Scientist: How does an antibody hold a surface that mixes aromatic rings, exposed backbone and charged side chains? That is the problem posed by this cupin domain-containing protein from Hyphomicrobiales.

The target is: MNKLMQPASAGRPEEEKFYVVDSDAMAWGDGGGEGFLSKELLYSEDGRGAHLIKVEPGAYAGSHSHDRIEHLFVLEGDFYDQNQTYKKGDFVVREAGANHIAGSKNGALIFLMFI

The starting Fv is: VH: DVQLQESGPSLVKPSQTLSLTCSVTGDSIADKIWSWIRKFPGNRLEYMGFVNPMDITVYNPSLKSRISITRDTSKNQYYLDLNSVTTEDTATYYCANHGLKYWGQGTLVTVSA VL: DIVLTQSPATLSVTPGNSVSLSCRASQSVSEVLHWYQQKSHESPRLLIKYASTRLSGIPSRFSGSGSGTDFTLSINSVETEDFGMYFCQQSFSSPRTFGGGTKLEIK

Computed backbone of the complex, before any changes:
């Protein structure tokens, strides 16, 4: 099983098996699609990870899928796929290989994990 | 290999609607976001707005409700309408993709009586 | 709206020398700031995205740095083809906004 990794700014020694990321100290960067910004909280070579995703009003990502189960939680705003619009407090699971589009009308903040 | 080309009138009278077409070749517009930008005399750029594949539009508030961006996927074209123009709308108008990597050549539109 | 202030307005340089162009945001845009070149009678050309990521096909003499409110585009050993306008643009907050530009001209 590949080791989970943290950004260099995480601040705790890995030998303690505790991982802490001060996400407020991180910069937003490219989230893999235009209008999607990411803070990569954790990652691994096998594709597991955790992200904060900031979604611009009107952002859209065309049909795609992931090799891993996607868990996402809507922290702020609205977020939709081909099926429905999700709101703050919604927890969404996408099985590995599930095709989906993604977007937001008014913008969103999402916590996203690949497991 | 994506190419964008603006077309439309080069002269529009005040109070009329400025209407432009962007023709896209080398890719389909159906599943992507497409933008309009303008450049005023004096080199000031203004991001005007965009339309997404769900026909959701996001406009610069400075244009208030004067702006409309629409699309016709069967023609692979998208459009800008700007209502009630004044001489202050004289600019070079560009169509572009969402990431602003692919731009049209630009078309100068002069608003004058 | 986030205001981007570029300085200097005009920069005169002899080919072969290096220059730095400044872009300052009125509030933090994190790293979500992009740089464009526009030559006379041409469309803008995206050079750098997300403060420091150079697009494919852009010469390595162009580099970007910064985060938050202060950003820099550097051009090492300016070539004659580099003269023109340079714009920064943020896409962190709606509406997207551009800086007023820096004109790079031959000394």
């Amino acid at each position: 099983m590949n080791k989970l990794m943290q950004p260099a700014s995480a601040g705790r020694p890995e030998e303690e098996k505790f991982y802490v990321v001060d996400s407020d100290a991180m910069a937003w960067g490219d989230g893999g699609g235009e209008g999607f910004l990411s803070k990569e909280l954790l990652y691994s070579e096998d594709g597991r990870g955790a992200h904060l995703i900031k979604v611009e009003p009107g952002a859209y990502a065309g049909s795609h899928s992931h090799d891993r189960i996607e868990h996402l939680f809507v922290l702020e705003g609205d977020f939709y796929d081909q099926n429905q619009t999700y709101k703050k407090g919604d927890f969404v699971v996408r099985e590995a290989g599930a095709n989906h589009i993604a977007g937001s009308k008014n913008g969103a903040l999402i916590f996203l994990m690949f497991i | 290999d994506v190419q964008l080309q603006e077309s439309g009138p080069s002269l529009v009278k005040p109070s009329q609607t400025l209407s432009l077409t962007c023709s896209v070749t080398g890719d389909s517009i159906a599943d992507k976001i497409w933008s309009w930008i303008r450049k005023f005399p004096g080199n000031r750029l203004e991001y005007m707005g965009f339309v997404n594949p769900m026909d959701i539009t996001v406009y610069n508030p400075s244009l208030k409700s004067r702006i409309s961006i629409t699309r016709d996927t069967s023609k692979n074209q998208y459009y800008l309408d700007l209502n009630s123009v004044t001489t202050e709308d004289t600019a070079t108008y560009y169509c572009a993709n969402h990431g602003l990597k692919y731009w049209g050549q630009g078309t100068l539109v002069t608003v004058s009586a | 709206d986030i205001v981007l202030t570029q300085s200097p307005a005009t920069l005169s340089v002899t080919p072969g020398n290096s220059v730095s162009l400044s872009c300052r945001a009125s509030q933090s845009v994190s790293e979500v700031l992009h740089w464009y070149q526009q030559k006379s009678h041409e469309s803008p050309r995206l050079l750098i995205k997300y403060a420091s990521t150079r697009l494919s096909g852009i010469p390595s003499r162009f580099s970007g740095s910064g985060s938050g409110t202060d950003f820099t585009l550097s051009i090492n050993s300016v070539e004659t083809e580099d003269f023109g306008m340079y714009f920064c643009q943020q896409s962190f907050s709606s509406p997207r906004t551009f800086g007023g530009g820096t004109k790079l001209e031959i000394k």

Colleague: Structures and binding effects alike are computed here, not measured. H: and L: mark the binder's heavy and light chains, unprefixed residues are the target's, and numbering is sequential along each chain. Each variant builds on, and is compared with, the best design so far.

Scientist: Any binding penalty from H:I56F with L:V32I?

Colleague: Yes, a large predicted one. H:F56 adds Y80 to its K105 contact, and L:I32 reaches beyond L37 to K54 and E56. But the binder shifts, losing hydrogen bonds to the G58 and W28 backbones, so the added bulk may fit poorly.

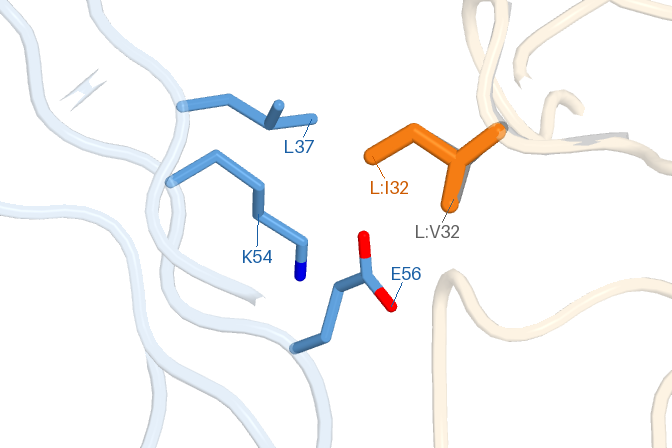
L:V32I near L37, K54 and E56, with the old binder laid onto the new pose (old side chain gray, new orange, target residues blue). Each close-up shows one of several predicted models, with close polar atoms joined by dashes; the description keeps to bonds found in a majority of the models.

Scientist: After H:D31W and L:R96K, does it bind more or less avidly?

Colleague: Less avidly, the prediction says. Either residue at H:31 only grazes Y60, while L:K96 loses arginine's salt bridge to E56. Positive charge alone may not be enough there.

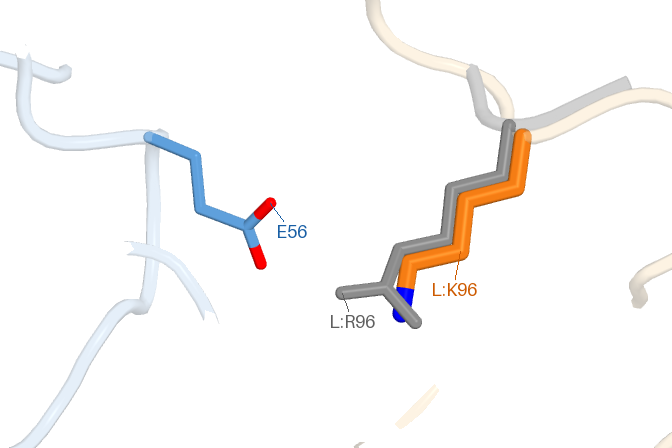
L:R96K beside E56.

Scientist: Does H:D31N with L:F92E reduce binding?

Colleague: Yes, predicted binding falls sharply. L:F92 rests against W28 and L37, where a carboxylate is plausibly unwelcome, but the variant has no reliable modelled placement, so the cause stays uncertain.

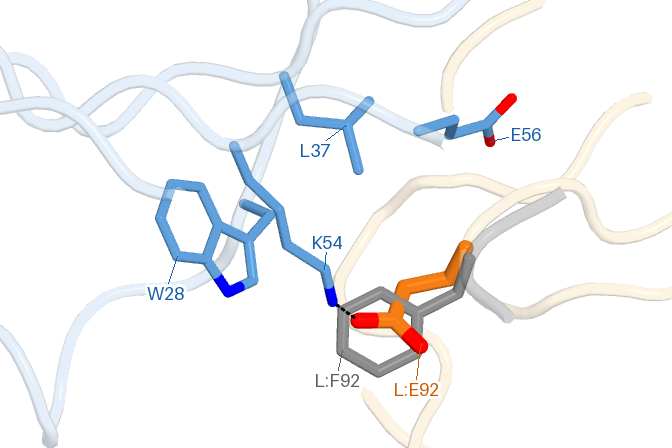
L:F92E with W28, L37, K54 and E56.

Scientist: Would H:M54R with L:E31N hurt the grip?

Colleague: No, it is predicted to improve it, and both swaps carry forward. H:R54 lies against Y60 as well as Y80; arginine often suits aromatic faces. L:N31 keeps the A27 contact and hydrogen-bonds to the W28 backbone in place of L:S30. H:K32 and H:I33 also engage E34. Neither swap can take sole credit.

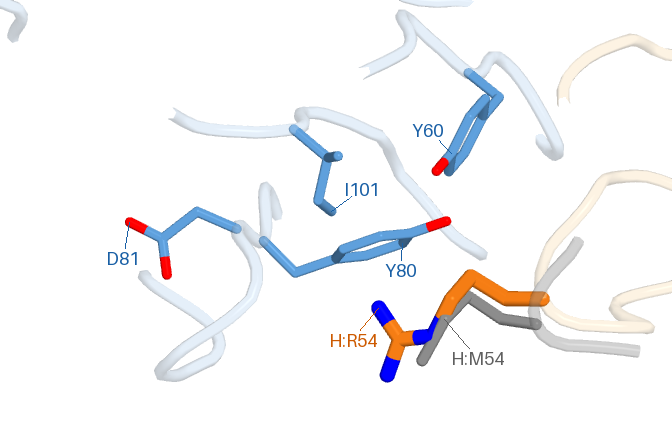
H:M54R with Y60, Y80, D81 and I101.

Scientist: Would L:Y50F strengthen the grip?

Colleague: Yes, modelled binding strengthens, and the swap stays. Removing the hydroxyl costs a hydrogen bond to D30, but the ring now meets W28 and G29 besides D30 and L37. Broader packing apparently outweighs that bond.

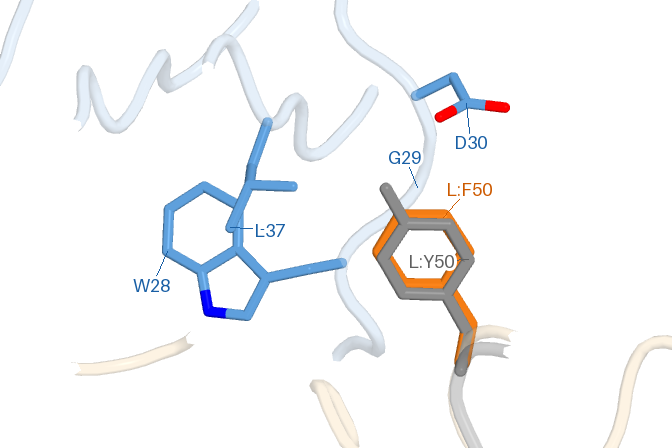
L:Y50F with W28, G29, D30 and L37.

Scientist: Any penalty from H:P53R with L:F50L?

Colleague: Yes, a severe one is predicted, with no dependable bound arrangement. The pair removes a rigid proline against Y60 and the ring lying along W28 to D30; either could matter.

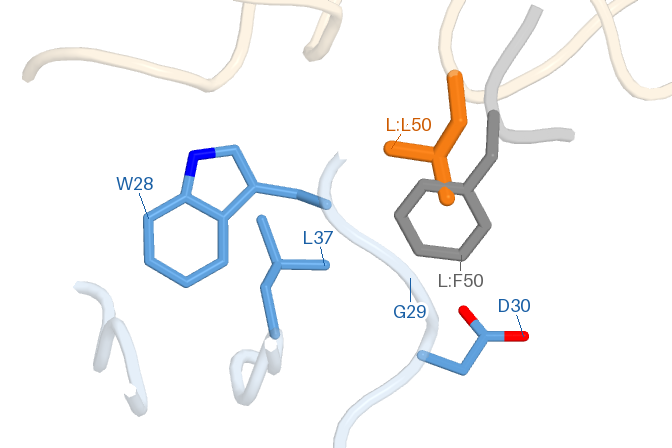
L:F50L with W28, G29, D30 and L37.

Scientist: After L:F92E alone, is binding more or less avid?

Colleague: Less avid, as modelled. In the best design so far, L:F92 leans on K54 and hydrogen-bonds to it through the backbone. Glutamate keeps that bond and trades packing for a salt bridge, while L:S94 leaves P57. The bridge may not repay the cost of stripping water from the charges.

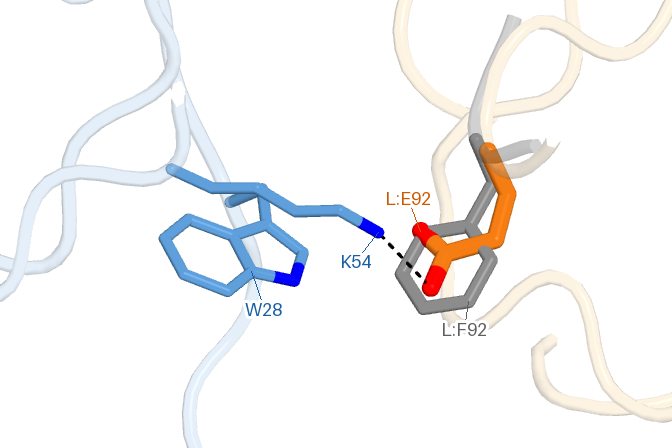
L:F92E beside W28 and K54.

Scientist: Does H:H98F with L:F50W reduce binding?

Colleague: Yes, it reduces predicted binding. H:F98 touches E34, G35 and E56 but cannot make histidine's hydrogen bond to E56. L:W50, though larger, loses contact with W28, as does L:N31. Either swap could be responsible.

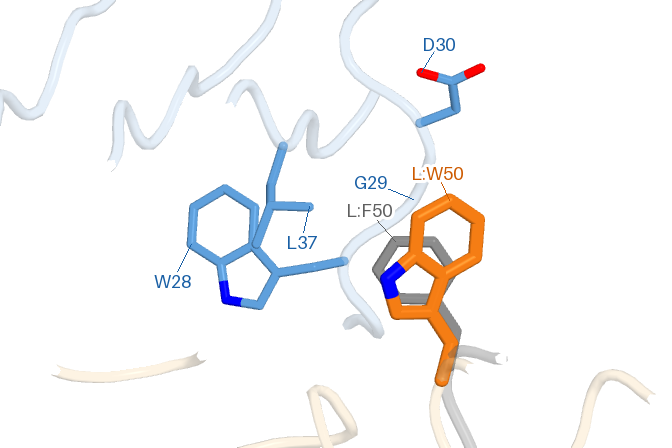
L:F50W with W28, G29, D30 and L37.

Scientist: Would H:F50Y with L:K49R hurt the grip?

Colleague: No, the expected grip improves, and both are kept. H:F50 simply rests on G58, whereas tyrosine hydrogen-bonds to E56 and the P57 backbone. In the framework, L:R49 preserves lysine's salt bridge to D30. The hydroxyl is a plausible cause, though it isn't isolated.

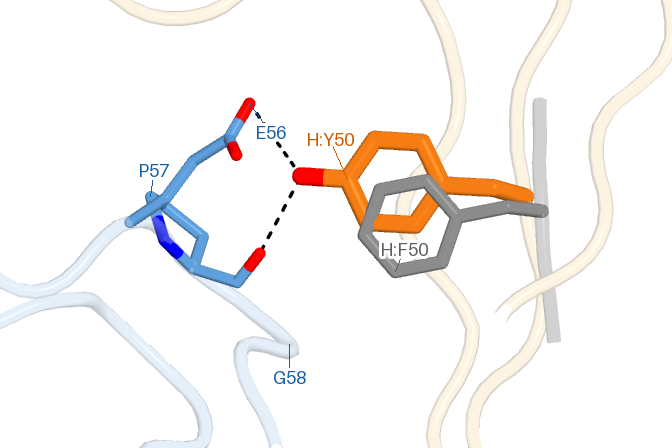
H:F50Y with E56, P57 and G58.

Scientist: Would H:D31E with H:I56K strengthen binding?

Colleague: No, computed binding is far weaker. H:31 still only brushes Y60, while H:K56 loses isoleucine's packing against Y80 and K105. A positive charge near K105 may be repelled.

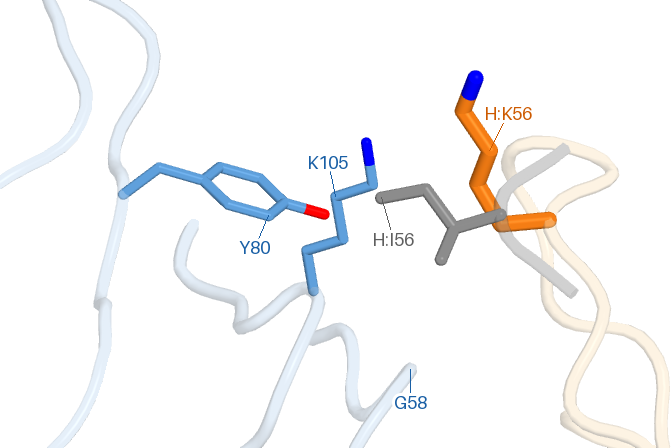
H:I56K with G58, Y80 and K105.

Scientist: Any penalty from H:D31L with L:R96N?

Colleague: Yes, a large one in the model. H:31 remains marginal, but L:N96 has no lasting contact to replace the E56 salt bridge. H:Y50 also loses its E56 bond, and H:I33 leaves Y60. Asparagine is probably too short, besides being neutral.

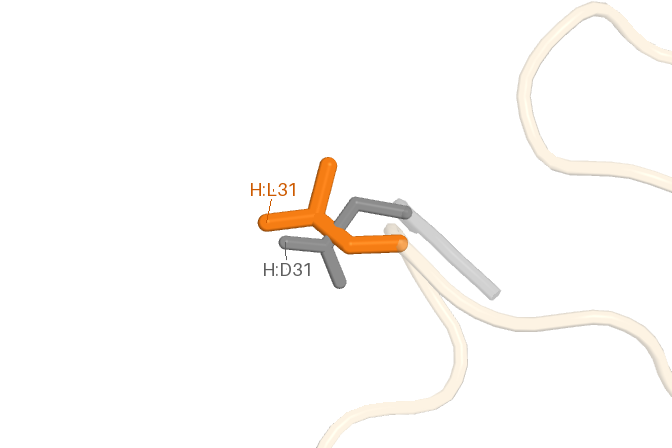
H:D31L, with no target residue close enough to draw.

Scientist: After L:N31F, does it bind more or less avidly?

Colleague: Far less avidly, by prediction. Asparagine sits against A27 and W28 and bonds to the W28 backbone; phenylalanine has no polar group for that and only skims W28. H:K32 and H:I33 lose E34 too, and a new bridge from L:R96 to E34 apparently cannot compensate.

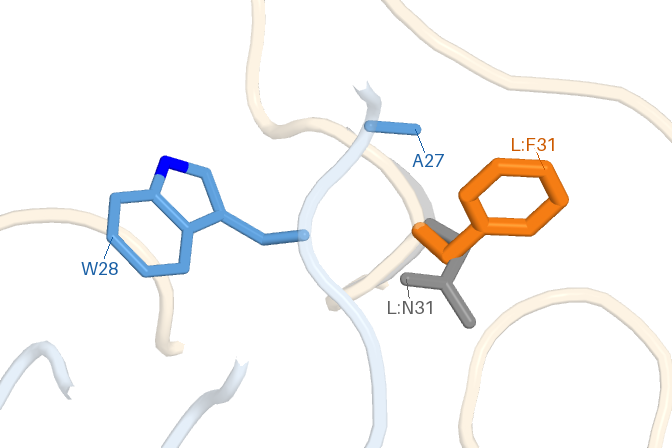
L:N31F beside A27 and W28, with the old binder laid onto the new pose.

Scientist: Does L:V32I with L:R96L reduce binding?

Colleague: Yes, modelled binding drops steeply. L:I32 adds K54 and E56 to its W28 and L37 contacts, while L:L96 touches P57 instead of bridging to E56. The binder moves, and H:K32 and H:I33 release E34. Crowding E56 while removing its countercharge may be the trouble.

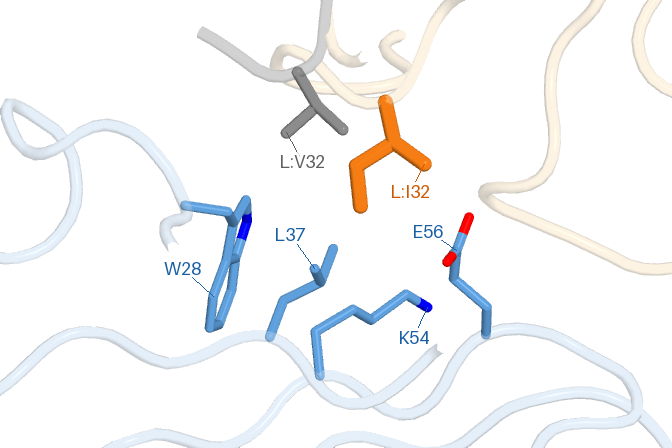
L:V32I with W28, L37, K54 and E56.

Scientist: Would H:P53V with L:F92M hurt the grip?

Colleague: Yes, it is expected to weaken greatly. The new residues still meet Y60 and K54 respectively, but L:92 loses its backbone bond to K54, H:I33 leaves A59 and Y60, and H:Y50 loses its E56 bond. Proline and phenylalanine may help position the surrounding loops.

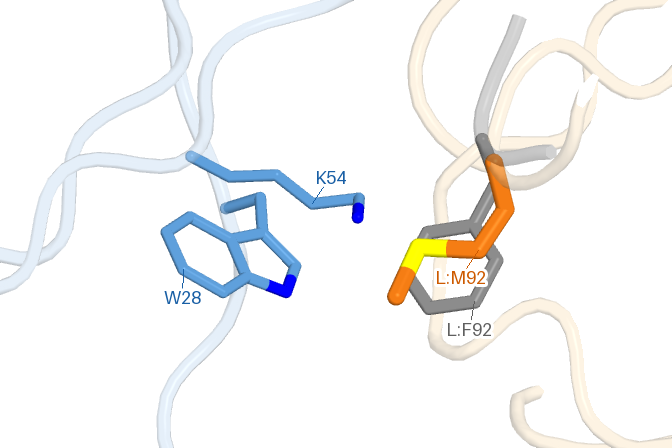
L:F92M beside W28 and K54.

Scientist: Would L:N31Y strengthen the grip?

Colleague: No, the predicted grip is much weaker, and no trustworthy complex emerges. Together with L:N31F, this suggests that a bulky ring cannot replace the small amide at the W28 backbone.

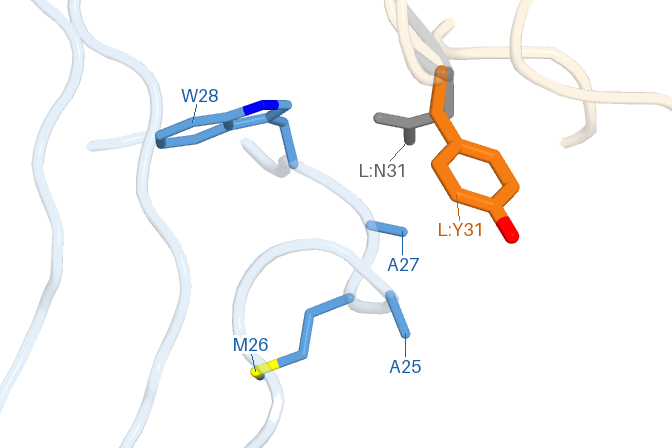
L:N31Y near A25, M26, A27 and W28, with the variant laid onto the earlier design's pose.

Scientist: Any penalty from H:D31L alone?

Colleague: Essentially none predicted, and no bonus either, so it isn't kept. Both residues scarcely reach Y60, and H:I33 losing its Y60 contact seems tolerable. This points to L:R96N as the costly half of their earlier pairing.

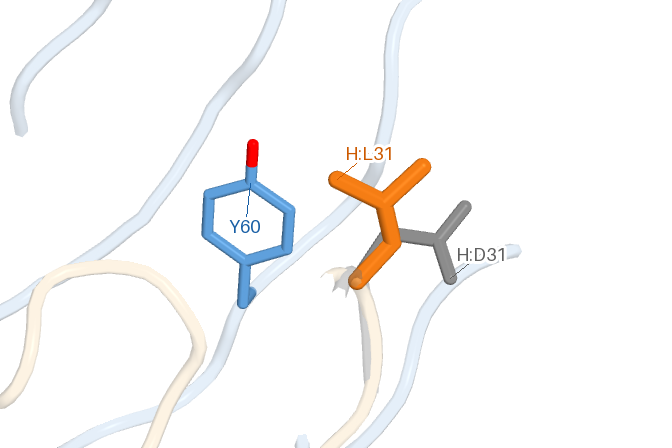
H:D31L near Y60.

Scientist: Which design is best overall?

Colleague: The one carrying H:F50Y, H:M54R, L:E31N, L:K49R and L:Y50F. It is predicted to bind far better than the start, with a confidently modelled interface.

Its sequence is: VH: DVQLQESGPSLVKPSQTLSLTCSVTGDSIADKIWSWIRKFPGNRLEYMGYVNPRDITVYNPSLKSRISITRDTSKNQYYLDLNSVTTEDTATYYCANHGLKYWGQGTLVTVSA VL: DIVLTQSPATLSVTPGNSVSLSCRASQSVSNVLHWYQQKSHESPRLLIRFASTRLSGIPSRFSGSGSGTDFTLSINSVETEDFGMYFCQQSFSSPRTFGGGTKLEIK

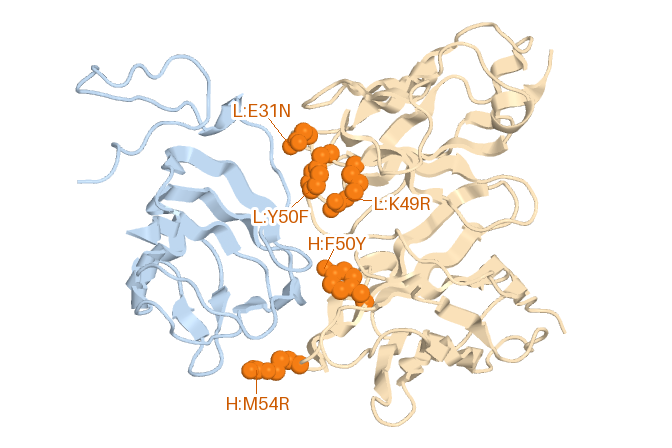
The whole final complex, target pale blue and binder pale orange, with side chains that differ from the start as orange spheres.

Scientist: So what does this target want from a binder?

Colleague: The predictions favor polar partners around E56: a salt bridge from L:R96 and hydrogen bonds from H:Y50 and H:H98. Along A27 to D30, they favor a small amide at L:31 for the backbone, phenylalanine at L:50 for packing, and a positive charge at L:49. L:F92 covers K54, while H:P53, H:R54 and H:I56 cover Y60, Y80 and K105. H:N52 bonds to G58 and Y80, and H:K32 and H:I33 hold E34. H:31 seems to offer little.

They argue against aromatic rings at L:31 and glutamate at L:92. On evidence from paired swaps, they also discourage replacing L:R96, H:P53 or H:I56, or enlarging L:V32. Extra contacts do not appear to pay when established hydrogen bonds are lost along the way.